Researcher: The target is a 6-phosphogluconate dehydrogenase NADP-binding domain-containing protein from Sclerotiniaceae.

Target sequence: MSPLATVGIISIGEMGMGVAKLLIAHNYRVVTNIEGRSQDTHDRAQKSKIEPLPTDASLISQSDYILSIVPPRDALSLATRITTAFNSLSPPKSSPLYYLDLNAIAPATARSVASHISTTSPSIKFIDGGIIGGAPKLKNDTTTPNTTASIDPDL

Starting minibinder: MVKVVRLPGFPNGPMLIFRLSAEDVPESLEEFFEEMKKKAEEYEKKTGKKVEGISVREEKDVVNVYIYAEGLSAAELIVFALEMVEELKKLKQ

Co-folded model of the target and the binder:
Amino acid sequence: MSPLATVGIISIGEMGMGVAKLLIAHNYRVVTNIEGRSQDTHDRAQKSKIEPLPTDASLISQSDYILSIVPPRDALSLATRITTAFNSLSPPKSSPLYYLDLNAIAPATARSVASHISTTSPSIKFIDGGIIGGAPKLKNDTTTPNTTASIDPDL
Amino acid sequence: MVKVVRLPGFPNGPMLIFRLSAEDVPESLEEFFEEMKKKAEEYEKKTGKKVEGISVREEKDVVNVYIYAEGLSAAELIVFALEMVEELKKLKQ
């Protein structure tokens, strides 16, 4: 059975491993680049059916998605690694690459990542994601039509 | 590492926010929202875990999607959101 898509994850620490295992259970192919990492990291990948690829270029060429799951301080440097490798592809990648930043980064940092991607590798589709504790009275709001456009532009 | 931040006045538990370029969202936000509701219902049938709320908010060039699911781990919430992006790609084609 062919996978629904290929998802590259950097890094495969605790959160990245949890995401990878769920994606594999949902019929996604999960790839990563762990070149130079510990044997423990390689063993975890093998046990979980995560495919190590030898370079960032190979990771990107085979991926539909790149998930950035790193310490917040590394978010921009990872984006730089990815855009550098994306631009190095020969031939250029023919299909869109989605880059999901899933780190709890400040809005200014998220704008820096977005700006870097848009200026350096504009064909990459950037998605800024993050997890917070929840919205006020969300249960009441989600049952009404106000989930469409007409909302406060300052949010 | 993805972290859950509790803010005053919010329920406990993770909520995912993701921001899409308005160019990447279907012209009809209602169609997008209905597909997200359908996926949340399918997820509940498959897993027994409820996605309690989905909210969509448009700001200039960006569509913010808020997913509230108190019973989901952060990893589960991320996977659900990625599956919704897959559906978004199909709707744009």

Modeller: The structures and binding effects here may be plausible, but all are computed and none is measured.

Researcher: What does Lys89Arg do? This lysine, in the binder's second helix, rests against the target's Tyr98.

Modeller: The variant is predicted to bind more tightly and becomes the parent. Arg89 keeps the Tyr98 contact and adds a salt bridge to the target's Asp64, while the pose shifts and binder Val79 loses target His26. Arginine's longer reach and broad charged tip probably let it meet the acid while staying against the ring.

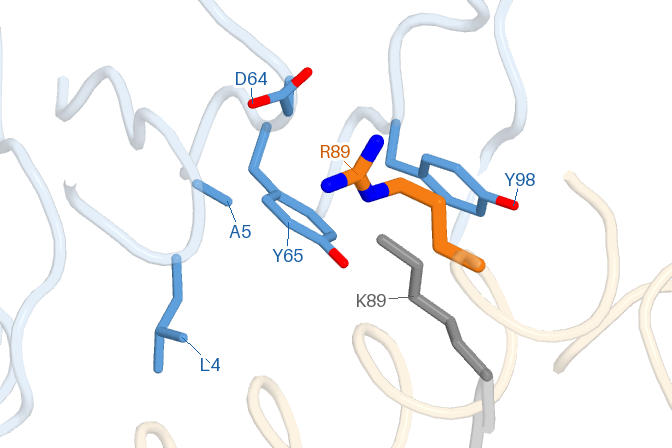
Lys89Arg near target Asp64, Tyr65 and Tyr98, with the old side chain gray, the new one orange and target residues blue. Throughout, dashed lines are the polar contacts of just the one model drawn; only those that persist from model to model count as bonds in the text.

Researcher: What about Lys3Ile, in the first strand? The lysine only grazes the target's Pro107.

Modeller: Computed binding is about the same, so the parent stays. Ile3 finds no lasting contact, though Val79 regains the target's His26 as the binder shifts. A hydrophobic side chain seems to have nothing to cover here.

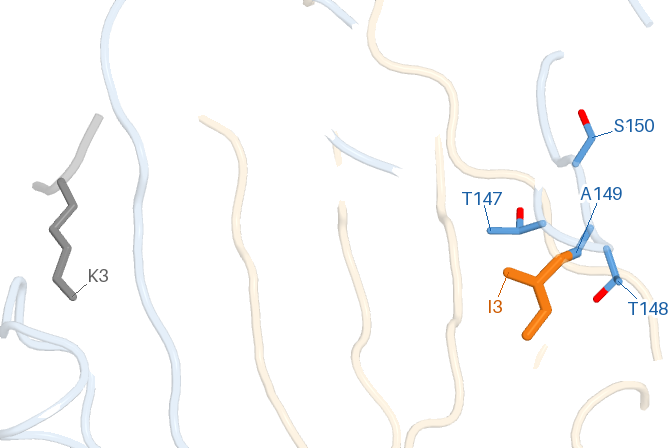
Lys3Ile with target Thr147 to Ser150, the old binder laid onto the new pose.

Researcher: In the second helix, Glu86 lies against the target's Tyr65 and hydrogen-bonds to it. How does Glu86His fare?

Modeller: It is favored by the calculation and carried forward. His86 retains packing and hydrogen bonding with Tyr65, though a backbone hydrogen bond is lost. In the adjusted pose, Arg89 also reaches Tyr65 and hydrogen-bonds to the backbone of target Asp64. Binder Leu82 trades target Tyr28 for Leu23, and binder Val85 leaves Tyr65. A polar ring may suit the tyrosine, and removing a negative charge near Asp64 may also help.

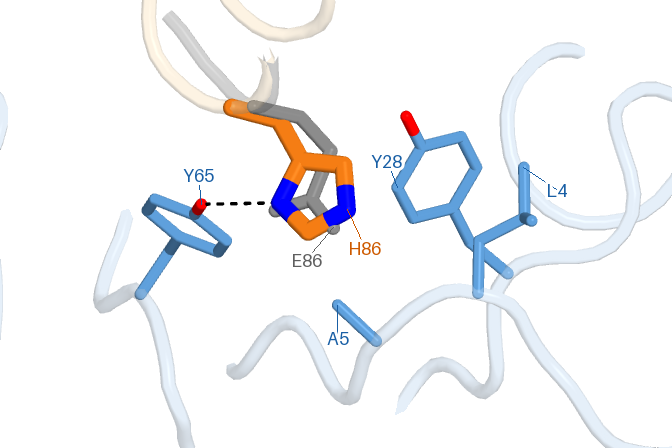
Glu86His beside target Leu4, Ala5, Tyr28 and Tyr65.

Researcher: Take Phe33Tyr, Ala40Ser, Ala75Thr and Leu82Val together. Phe33 and Ala40, in the first helix, have no stable target contacts. In the second, Ala75 touches the target's Gly18 and Val19, and Leu82 sits among its Val7, Leu23, Tyr65 and Leu67.

Modeller: The calculation shows no clear preference, and the parent is kept. Tyr33 and Ser40 stay clear of the target. Thr75 adds target Leu22, while the shorter Val82 keeps only Leu23 and Leu67. The pose moves, returning Val85 to Tyr65. Gains and losses might cancel, but the substitutions cannot be judged separately.

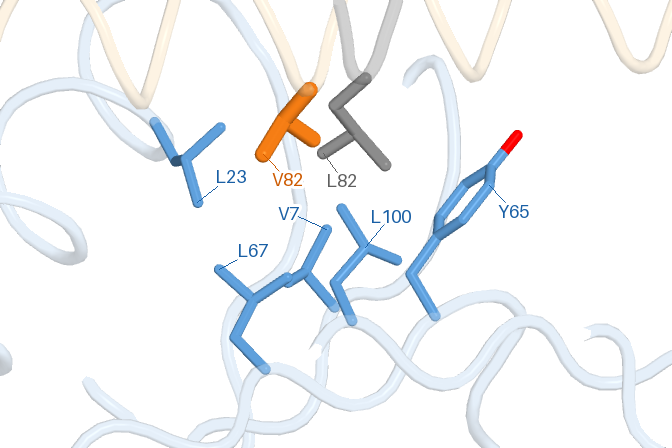
Leu82Val among target Val7, Leu23, Tyr65, Leu67 and Leu100.

Researcher: And Phe10Thr? This loop phenylalanine has no consistent partner on the target in the parent.

Modeller: Predicted binding hardly changes, so it is not adopted. The pose shifts, but Thr10 finds no partner either, suggesting that the ring contributes little.

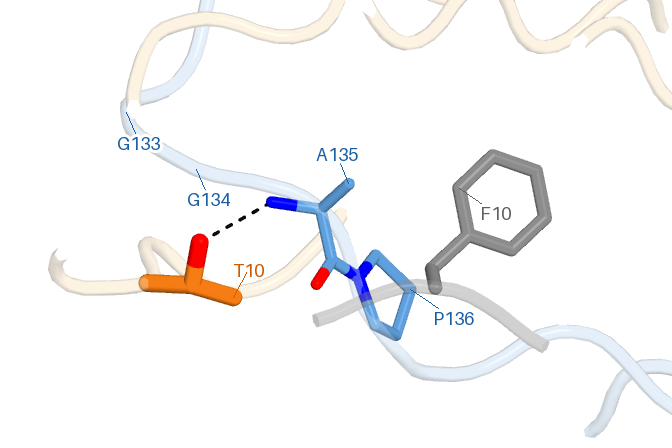
Phe10Thr near target Gly133 to Pro136, the old binder laid onto the new pose.

Researcher: Ala74, at the start of the second helix, contacts the target's Met15. What happens with Ala74Glu?

Modeller: Computed binding holds level and the alanine stays. Glu74 still meets that methionine after a shift in pose. Its carbon stem can plausibly supply the contact, but its charge gains no salt bridge.

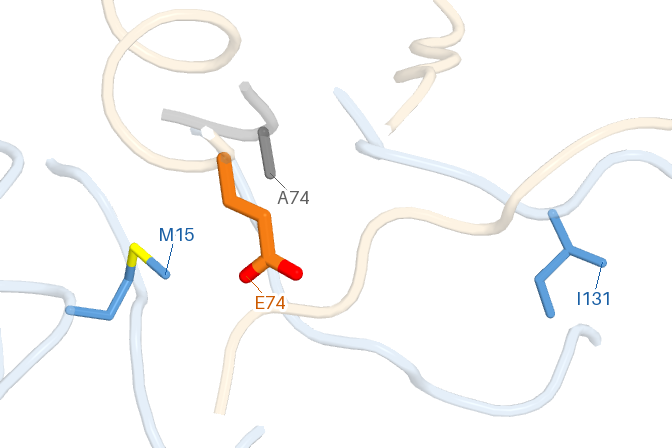
Ala74Glu beside target Met15 and Ile131.

Researcher: Binder Phe18 lies against the target's Ile127, on the strand that pairs with the target's own. What does Phe18Leu give?

Modeller: Computed binding goes up, making this the parent. Leu18 keeps the Ile127 contact, and in the new pose binder Leu16 reaches target Gly130. Binder Met15, Glu76 and Leu82 lose packing with target Ile132, Leu22 and Leu67, respectively. A smaller hydrophobic side chain may let the strands settle together better, though the contacts alone do not explain the gain.

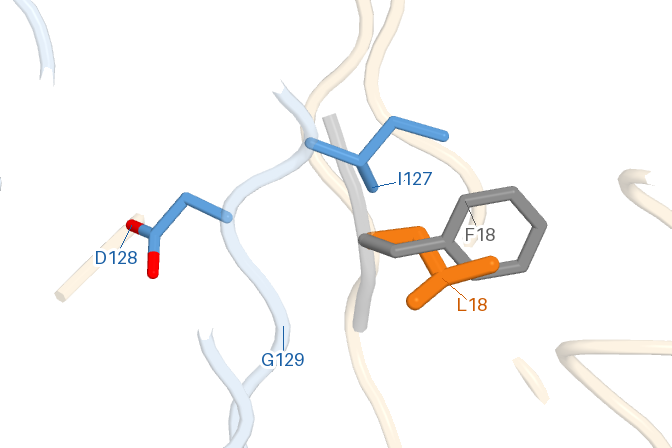
Phe18Leu beside target Ile127, Asp128 and Gly129.

Researcher: Phe10 now brushes the target's Leu155. How about Phe10Leu?

Modeller: The calculation rates it about equal to the parent, which is retained. The binder shifts and Leu10 has no stable contact. As with threonine, losing the ring appears to cost little.

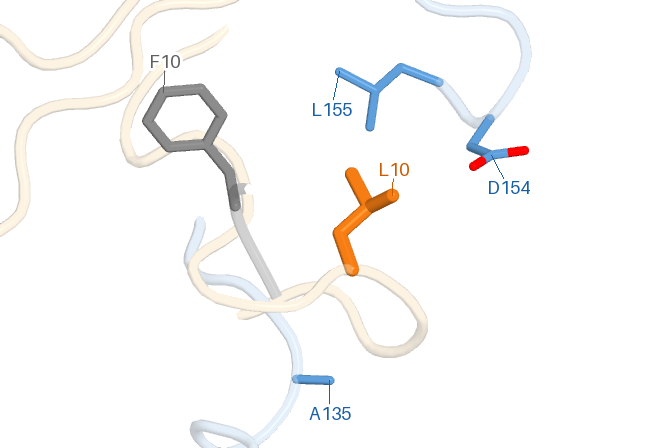
Phe10Leu near target Ala135, Asp154 and Leu155, the old binder laid onto the new pose.

Researcher: What of Ala74Asp, where the alanine still touches the target's Met15?

Modeller: It is predicted to bind about as tightly, and is set aside. Asp74 touches both Met15 and Ile131 on the target, and the altered pose brings binder Phe33 against target Ala149 and Ser150. An acid may gain little from hydrophobic neighbors, which would fit the glutamate result too.

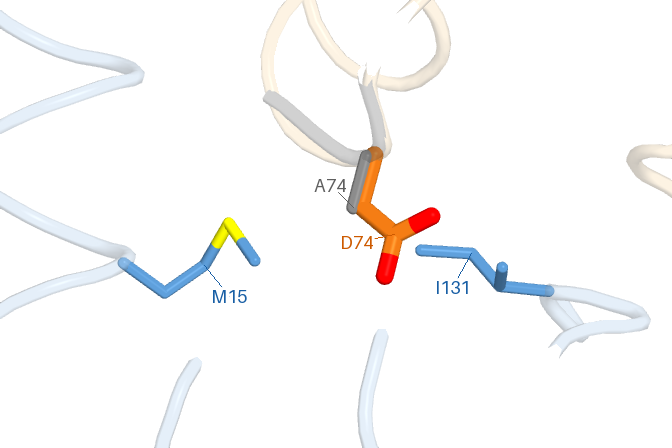
Ala74Asp beside target Met15 and Ile131.

Researcher: Tyr43, in the first helix, just skims the target's His26. What does Tyr43Phe do?

Modeller: Computed binding stays much the same, as does the parent. Without the hydroxyl, the ring settles against His26, but binder Val79 loses that histidine. As the pose moves, binder Leu18 swaps target Ile127 for Leu102, Phe33 meets target Ala149, and binder Ile54 forms a backbone hydrogen bond with target Ser150. This looks like an even exchange.

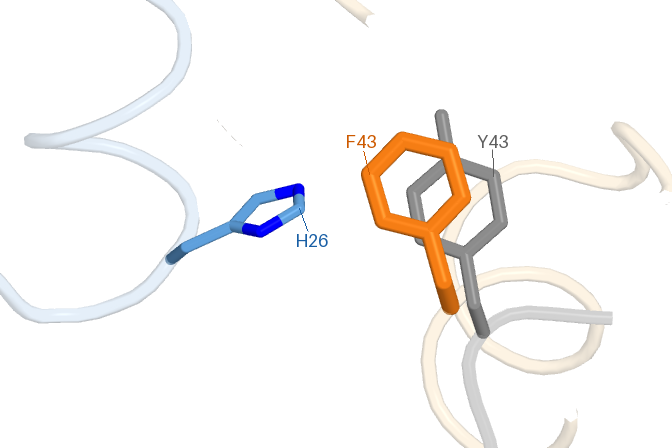
Tyr43Phe beside target His26.

Researcher: Consider Phe10Leu, Phe33Tyr, Ala81Gly and Met84Ile together. Phe10 and Phe33 lightly touch the target's Leu155 and Asp152, respectively. Ala81 and Met84, in the second helix, have no regular target contact.

Modeller: This variant is favored by the calculation, and all four substitutions enter the parent. Leu10 grazes target Ala135, and the others make no lasting contact. With the shift in pose, Glu76 regains target Leu22 and Leu16 loses target Gly130. These contacts do not account for the gain, which might come from how the binder's own helices pack. Phe10Leu alone was neutral, and none of the four can be singled out.

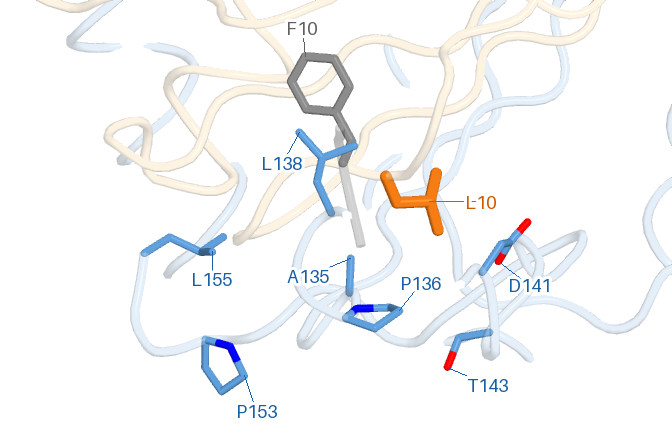
Phe10Leu with nearby target residues including Ala135, Pro136, Pro153 and Leu155.

Researcher: What about Pro14Lys? This loop proline is in faint contact with the target's Ile131, Ile132 and Gly133.

Modeller: It is neither favored nor disfavored by the calculation, so proline remains. The pose shifts, and Lys14 only brushes Ile132 and Gly133, which offer its charge no acidic partner.

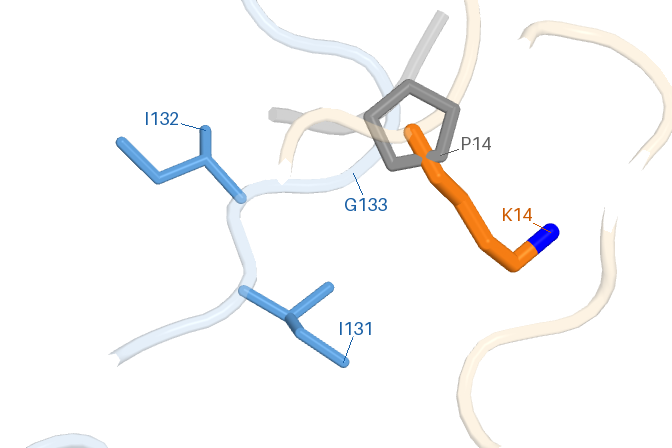
Pro14Lys beside target Ile131, Ile132 and Gly133.

Researcher: How does Ala74Asp fare in this parent, where the alanine only grazes the target's Met15 and Ile131?

Modeller: Again computed binding is essentially unchanged, and alanine is kept. Asp74 sits more closely against both in a shifted pose, but hydrophobic partners seem not to reward a carboxylate.

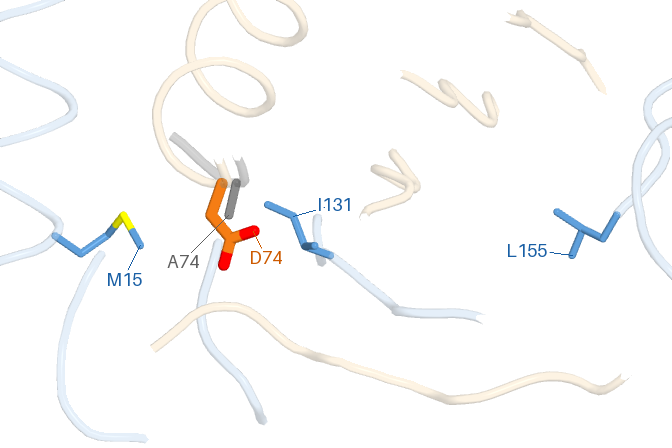
Ala74Asp with target Met15, Ile131 and Leu155.

Researcher: And Gly53Glu, in the third strand, where the glycine has no stable target contact?

Modeller: Predicted binding is similar, leaving the parent in place. Although the pose moves, Glu53 appears too far from the target to matter.

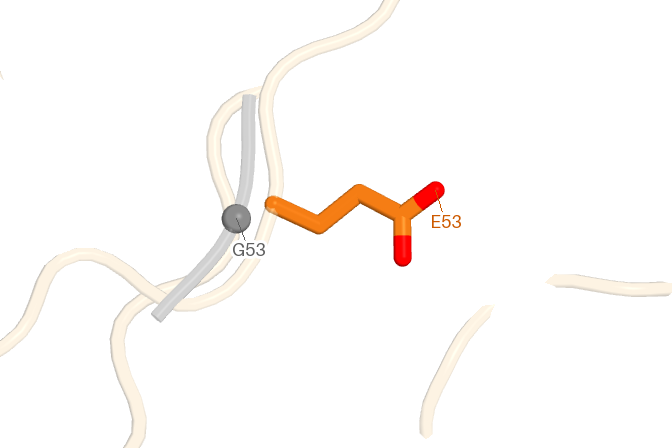
Gly53Glu, with no target residue close enough to draw.

Researcher: Gly9, in a binder loop, also lacks a steady partner. What does Gly9Lys do?

Modeller: Computed binding does not appreciably move, so it is not taken up. The pose changes, but Lys9 engages nothing consistently and probably faces solvent.

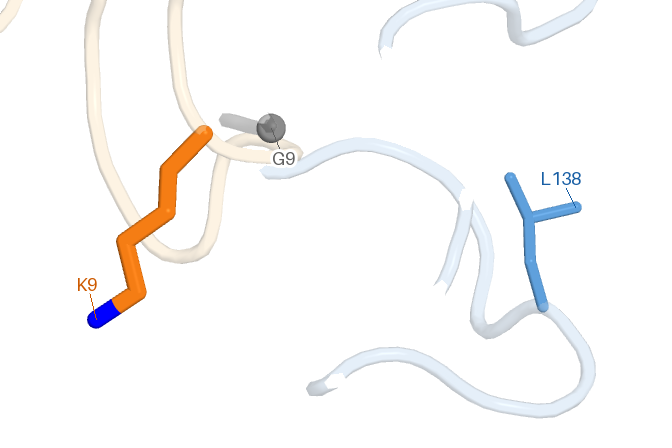
Gly9Lys near target Leu138.

Researcher: What about Tyr43Phe in the current parent, with the tyrosine still skimming the target's His26?

Modeller: It is predicted to bind about equally well, and tyrosine stays. The pose shifts and Phe43 again rests against His26. In both backgrounds, closer contact with that histidine seems insufficient to help.

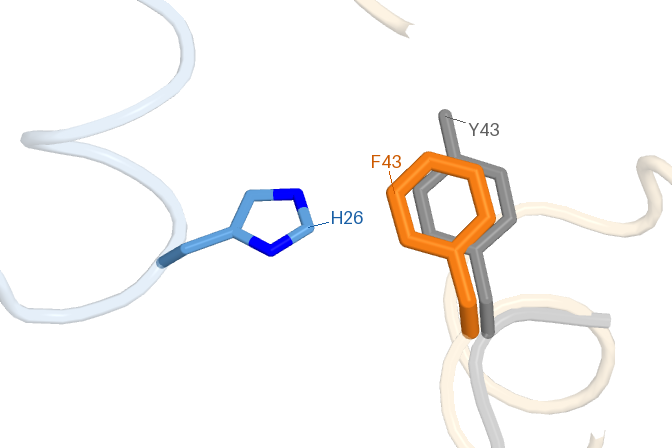
Tyr43Phe next to target His26.

Researcher: Which design comes out best overall?

Modeller: The parent carrying Phe10Leu, Phe18Leu, Phe33Tyr, Ala81Gly, Met84Ile, Glu86His and Lys89Arg. It is predicted to bind far more tightly than the starting design, and its modelled interface is confident.

Final sequence: MVKVVRLPGLPNGPMLILRLSAEDVPESLEEFYEEMKKKAEEYEKKTGKKVEGISVREEKDVVNVYIYAEGLSAAELIVFGLEIVHELRKLKQ

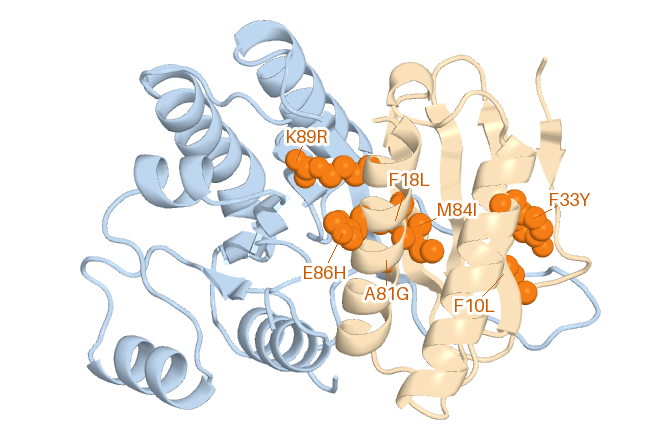
The whole final complex, with the target pale blue, the binder pale orange and side chains that differ from the start as orange spheres.

Researcher: So what does this target want from a binder?

Modeller: The predictions favor a paired strand with a helix alongside. Binder Met15, Ile17 and Arg19 make backbone hydrogen bonds with target Ile132, Gly130 and Asp128. Binder Leu18 and Leu20 cover target Ile127, with leucine preferred to phenylalanine at 18, and binder Asp24 forms a salt bridge with target Lys125.

Along the helix, the modelled interface uses aliphatic side chains at 75, 78, 79, 82 and 85 to cover a surface that includes target Val19, Leu22, Leu23, Tyr65 and Tyr98. Binder Glu83 hydrogen-bonds to target His26. Most of these positions were never varied alone, so their best side chains remain open. The clearest preferences here are histidine at 86, against target Tyr65, and arginine at 89, joining target Asp64 to the neighboring tyrosines.

No variant was clearly disfavored, so what to avoid is mainly unproductive change. The predictions give no reward for charges without partners at 9, 14, 53 or 74, for lone substitutions at the peripheral positions 3 and 10, or for closer packing at 43.